Scientist: The target is a bacterial DUF2283 domain-containing protein: MIYDHEANIICLEVAKGKIHNAKEFGNFIIHISKAGKPILIEILDGSKFIGQMDKVKKIKKFSEEIATAS

The starting design is a 91-residue minibinder: SLEAELRQARKEARQFAKRFQNLAMPLARGSEDAYDVFADMVNQARGVLRRLGRGDYAARLDEIMRAVESGRMSIVEAARRAHEAMSEVLQ

Computed backbone of the complex, before any changes:
């Protein structure tokens, strides 16, 4: 997990795999594999989540739901 | 207002500068269609640069994309140069 304070972006690698596509949902940009598995997540304006990083499992679950909804 | 619009465009430029830096290796290791993800990032960054009145920097991004499309430049190098362009415009 990488937080960039200057740009206020969280960058979170959540699985191994090759990025094939990306989906945007609000402040979330979800990079997915060909099979639809989230690989890397960017969270714009991430400061509201920085104190909640122990909730990574919830972010990963949400990203999986967004990745499969299309 | 014009001032608020420029402030927002500068915020977006800072975001793209870091996004190019963070995603250089992940996209380079991606599938062949990851070029489409990178190209979309470049197109959005071009729009941000034009909103800042910096068409000269937008043209630099266009040249970078032509080099990637022709195989003359890797995505890693292209992302590095795009990061530099976005960072320079903010100084």

How does it sit?

Colleague: Every structure and binding outcome here is computed, not measured. The binder's first helix lies across the target's strands. Its K11, K18 and R19 form salt bridges with target D45, D4 and E42, while Q15, N22, L23, P26 and L27 pack along the surface. In the following loop, S31 hydrogen-bonds to target I19 and H20, and V37 in the second helix rests on target N21 and A22.

Scientist: Would K18R+S31G+V37A hurt how this binder sticks?

Colleague: Yes, it's predicted to hurt badly, and no reliable pose emerges. The swaps reshape the partner of target D4, remove serine's hydroxyl and shrink the side chain on target N21 and A22. Any could be responsible.

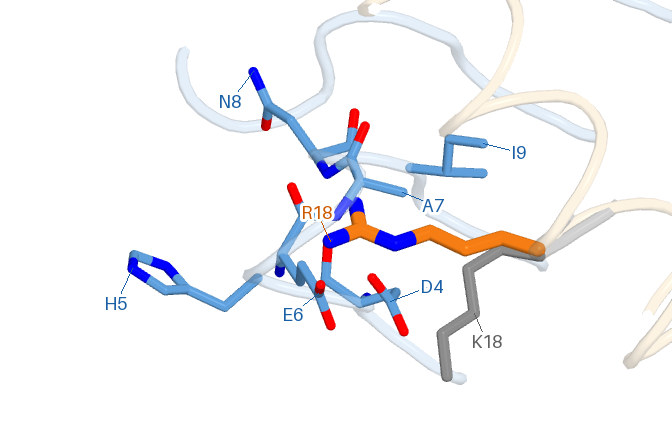
K18R near target D4, A7 and I9, laid onto the starting pose, with the old side chain gray, the new one orange and target residues blue. Each close-up shows one of several predicted models, with close polar atoms joined by dashes; the text counts only contacts that most of the models share.

Scientist: Gain, loss or no change from A34G?

Colleague: A predicted loss. This loop alanine grazes target I19 and H20, glycine grazes only I19, and binder V37 loses its packing on target A22. Removing the methyl may loosen the loop.

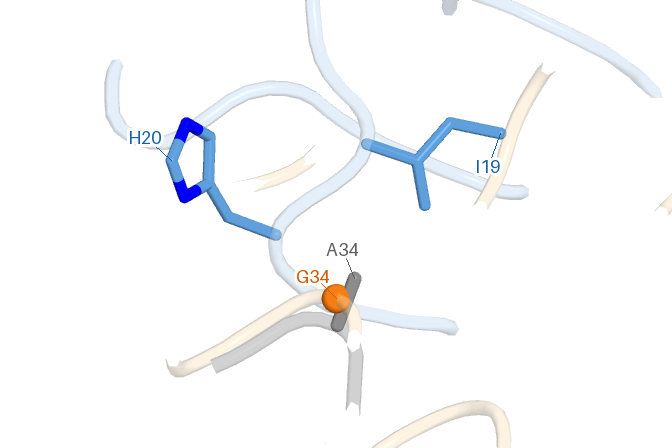
A34G beside target I19 and H20.

Scientist: Is P26M+S31D+A34G a stronger binder than the starting design?

Colleague: Yes, modelled as stronger, and it becomes the current lead. Proline packs on target L40, while the longer methionine reaches I19 too. D31 gives up serine's hydrogen bonds, and G34 makes no lasting contact. Binder N22 trades packing on target C11 for a hydrogen bond to E42, and binder L23 leaves L40 and E42. Since A34G alone hurts, the other swaps probably help, but their shares are unknown.

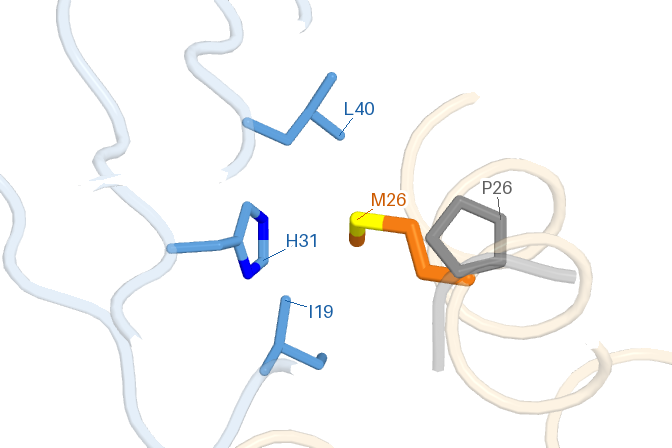
P26M with target I19, H31 and L40.

Scientist: What is the expected binding outcome of R19Q?

Colleague: Probably much diminished binding, with no dependable pose. In the current lead, this first-helix arginine pairs with target E24 and packs on I29. Glutamine is shorter and neutral, so it cannot form that salt bridge.

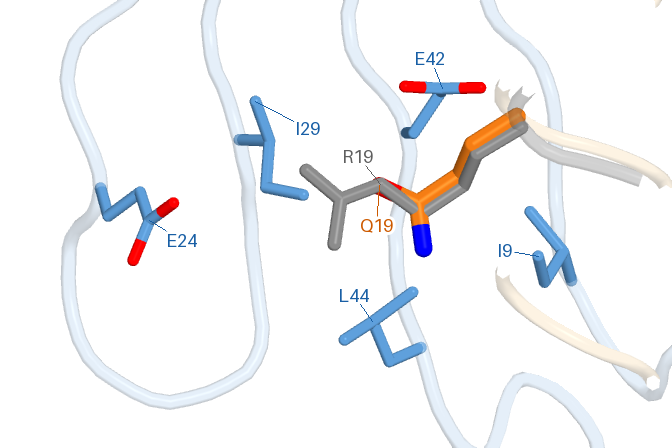
R19Q near target E24, I29 and E42.

Scientist: If L23K were adopted, would it be worth keeping?

Colleague: No, predicted binding declines sharply. Leucine only brushes target I19, and lysine only brushes H31. Binder D31 and D33 gain backbone hydrogen bonds to target I19, but binder R29 loses its salt bridge with target E13. A charge may be unwelcome beside this greasy patch.

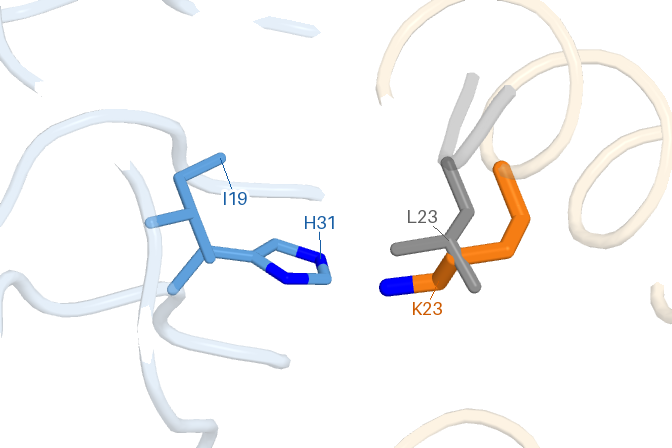
L23K near target I19 and H31.

Scientist: Would L27V hurt?

Colleague: Yes, it's predicted to hurt greatly, leaving the pose uncertain. Leucine, late in the first helix, packs on target I19. Valine may be too short to reach, and it suits helices less well.

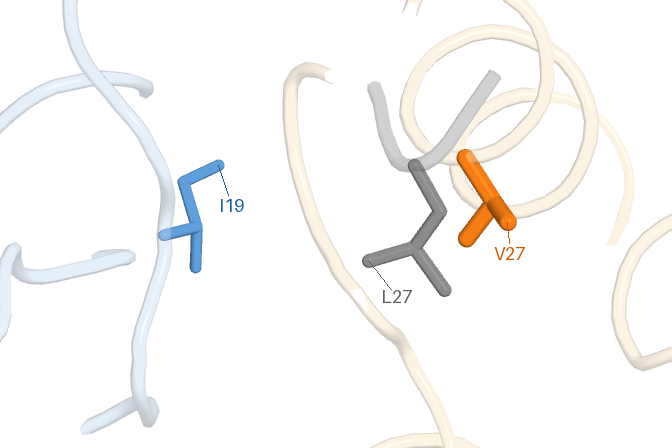
L27V beside target I19.

Scientist: Gain, loss or no change from L23V?

Colleague: Essentially no predicted change, so the current lead stays. A light touch on target I19 becomes one on H31, and binder N22 adds packing on target E42. This position apparently tolerates a smaller nonpolar group.

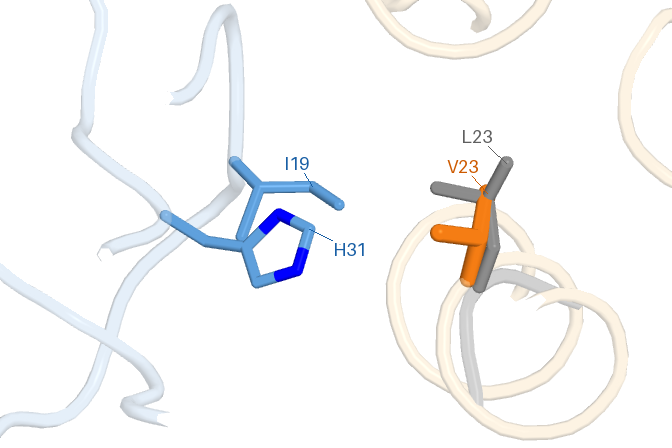
L23V near target I19 and H31.

Scientist: Is R19K a stronger binder than the current lead?

Colleague: No, modelled as far weaker, with no trustworthy pose. Lysine keeps the charge, so charge alone seems insufficient. Arginine's reach and broad, flat tip may be what let it engage target E24 while lying on I29.

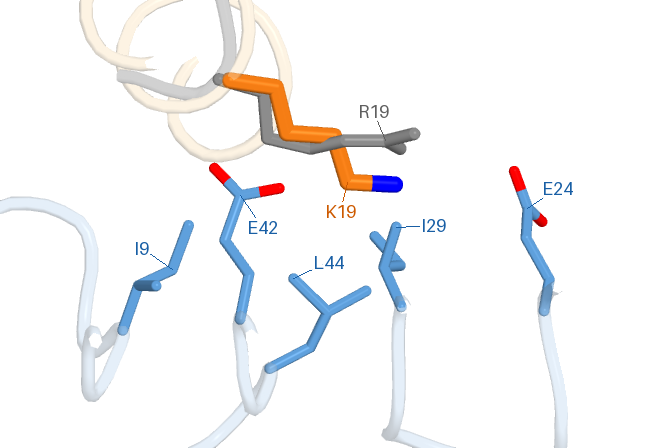
R19K laid onto the lead's pose, near target E24, I29 and E42.

Scientist: What is the expected outcome of N22A+M26Y+D33T?

Colleague: Probably much poorer binding, and the placement is unresolved. Alanine cannot make N22's hydrogen bond to target E42, and a rigid ring replaces the flexible methionine on target I19 and L40. Loop residue D33 only skims target I19 and H20 beforehand. The blame can't be divided.

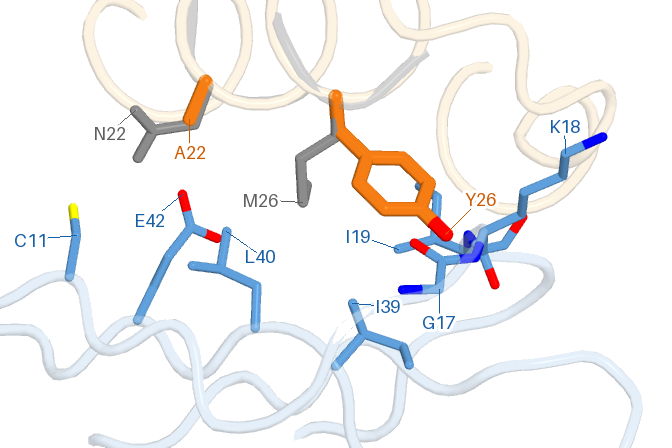
M26Y and N22A laid onto the lead's pose, near target C11, I19, L40 and E42.

Scientist: Would Q15N+L27V+V37A be worth keeping?

Colleague: No, computed binding falls steeply, with no convincing pose. All three shorten packing side chains: Q15 on target I9 and L44, L27 on I19, and V37 on N21 and A22. L27V is very damaging alone, so this says little about the other two.

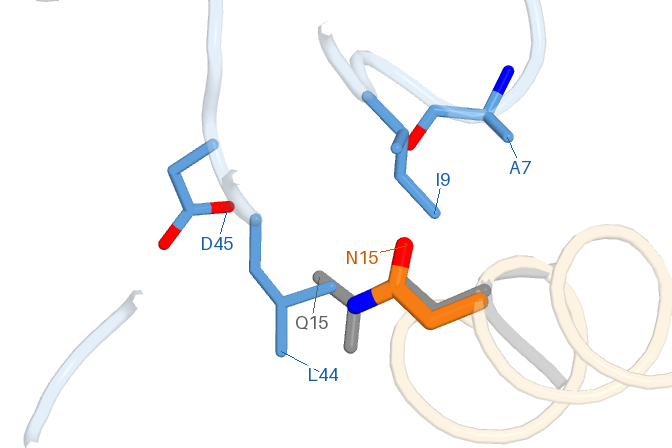
Q15N laid onto the lead's pose, near target A7, I9, L44 and D45.

Scientist: Would N22G hurt?

Colleague: Yes, a large loss is predicted, and the binder finds no clear placement. Glycine removes the hydrogen bond to target E42 and may also destabilize the first helix.

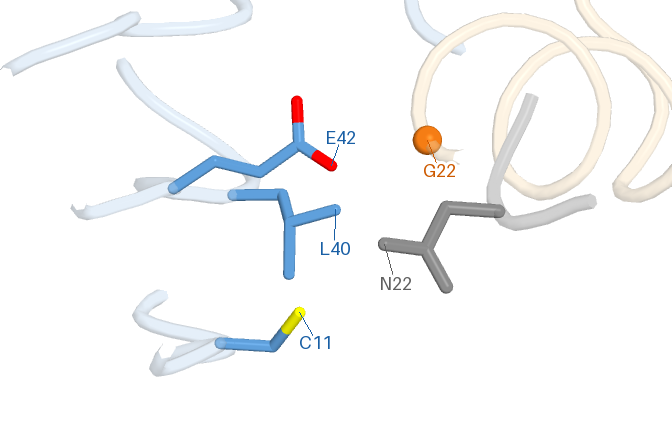
N22G near target C11, L40 and E42.

Scientist: Gain, loss or no change from L27W?

Colleague: A predicted gain, making this the current lead. Leucine packs on target I19, whereas tryptophan hydrogen-bonds to its backbone, though binder M26 loses its packing on target L40. Given the valine result, reach seems useful here, and the ring's NH offers a donor that leucine lacks.

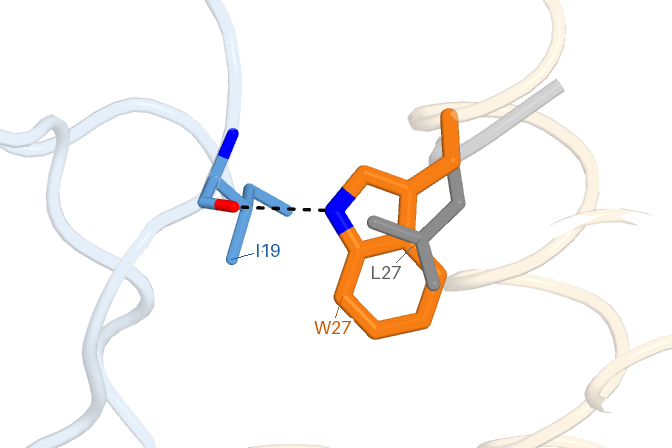
L27W beside target I19.

Scientist: Is K18E a stronger binder than the current lead?

Colleague: No, modelled as much weaker, without a credible pose. The first-helix lysine packs on target D4, A7 and I9 and forms a salt bridge with D4. Glutamate probably turns that attraction into repulsion.

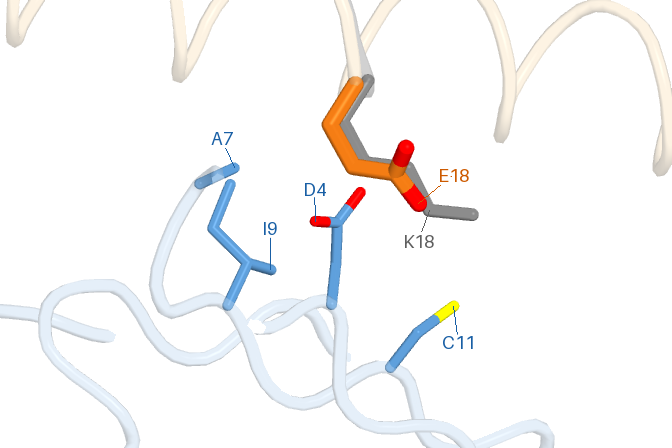
K18E near target D4, A7 and I9.

Scientist: What is the expected outcome of L23Q?

Colleague: Probably greatly diminished binding, with the pose in doubt. In this lead, leucine packs on target I19. With lysine also costly and valine tolerated, the position seems to prefer nonpolar side chains.

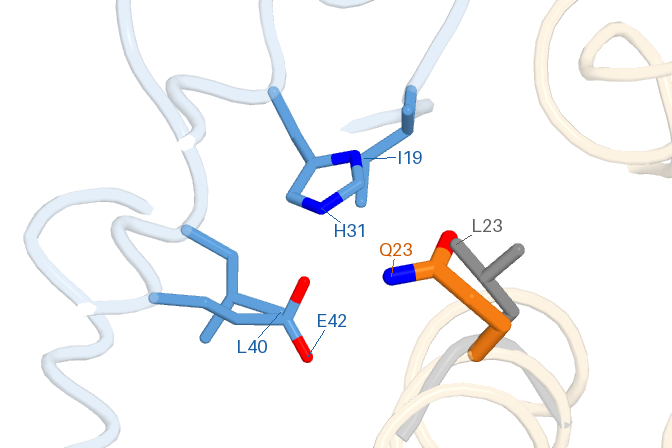
L23Q near target I19, H31 and L40.

Scientist: If G34A were adopted, would it be worth keeping?

Colleague: No, predicted binding drops a long way. Glycine skims target I19 and H20, while alanine packs on H20. Binder Q15 gains a hydrogen bond to target D45 and binder W27 packs on I19, but binder D33 loses its backbone hydrogen bond to H20, and binder R19 and M26 lose packing on target E42 and E13. Alanine is preferred in the starting design, so the intervening swaps may have changed what the loop accommodates.

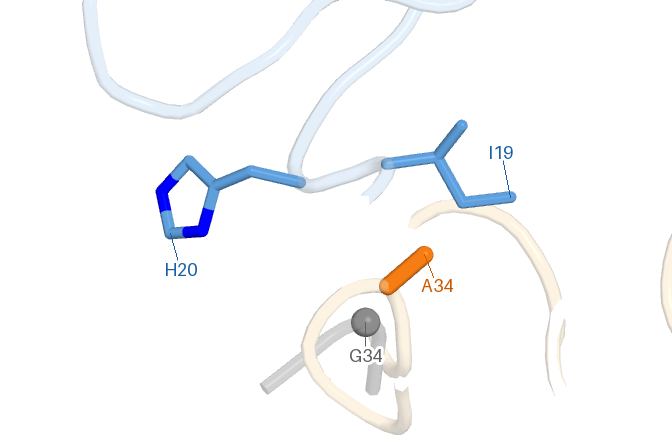
G34A beside target I19 and H20.

Scientist: Would V37P hurt?

Colleague: No, it should help, actually, and it becomes the current lead. Proline packs on target N21 and A22 just as valine does. Binder Q15 gains a hydrogen bond to target D45, and binder M26 and W27 gain packing on target L40 and I19, respectively. Meanwhile, binder R19 leaves target E42 and M26 leaves E13. Proline may steady the start of the second helix, though the contacts don't settle the cause.

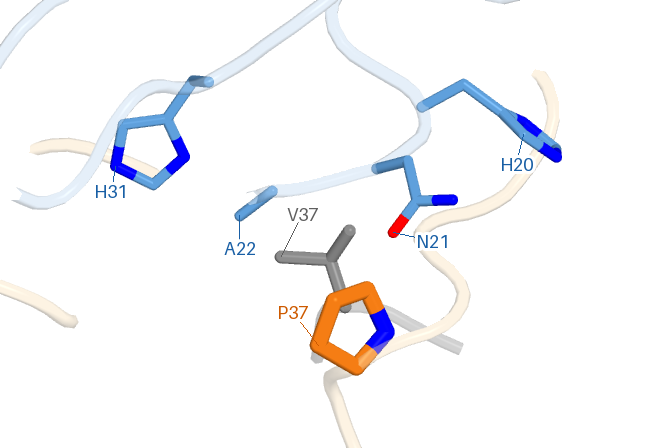
V37P with target H20, N21, A22 and H31.

Scientist: Which design is best overall?

Colleague: The one carrying P26M+L27W+S31D+A34G+V37P, predicted to bind far better than the start, with a confidently modelled interface: SLEAELRQARKEARQFAKRFQNLAMMWARGDEDGYDPFADMVNQARGVLRRLGRGDYAARLDEIMRAVESGRMSIVEAARRAHEAMSEVLQ

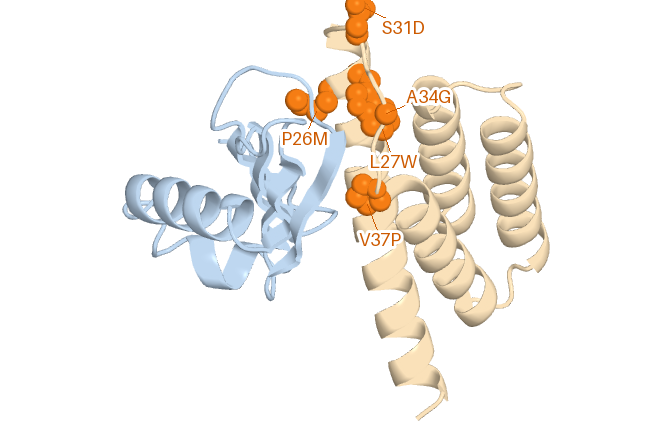
The final complex, with the target pale blue, the binder pale orange and side chains that differ from the start as orange spheres.

Scientist: So what does this target want from a binder?

Colleague: The predictions favor a first helix whose positive charges meet the target's acids: K11 at D45, K18 at D4, R29 at E13 and, specifically, arginine at binder position 19 for E24. They favor binder Q15 and N22 hydrogen-bonding to target D45 and E42, a nonpolar residue at 23, and long side chains, M26 and W27, covering target I19, with M26 also on L40.

Beyond that helix, binder D33, G34 and D36 hydrogen-bond to target H20, Y35 packs across target I19 to A22 and H31, and P37 rests on N21 and A22. In the binder, the predictions argue against a negative charge at 18, lysine or glutamine at 19 or 23, glycine at 22, valine at 27, and restoring alanine at 34 once the surrounding swaps are in place.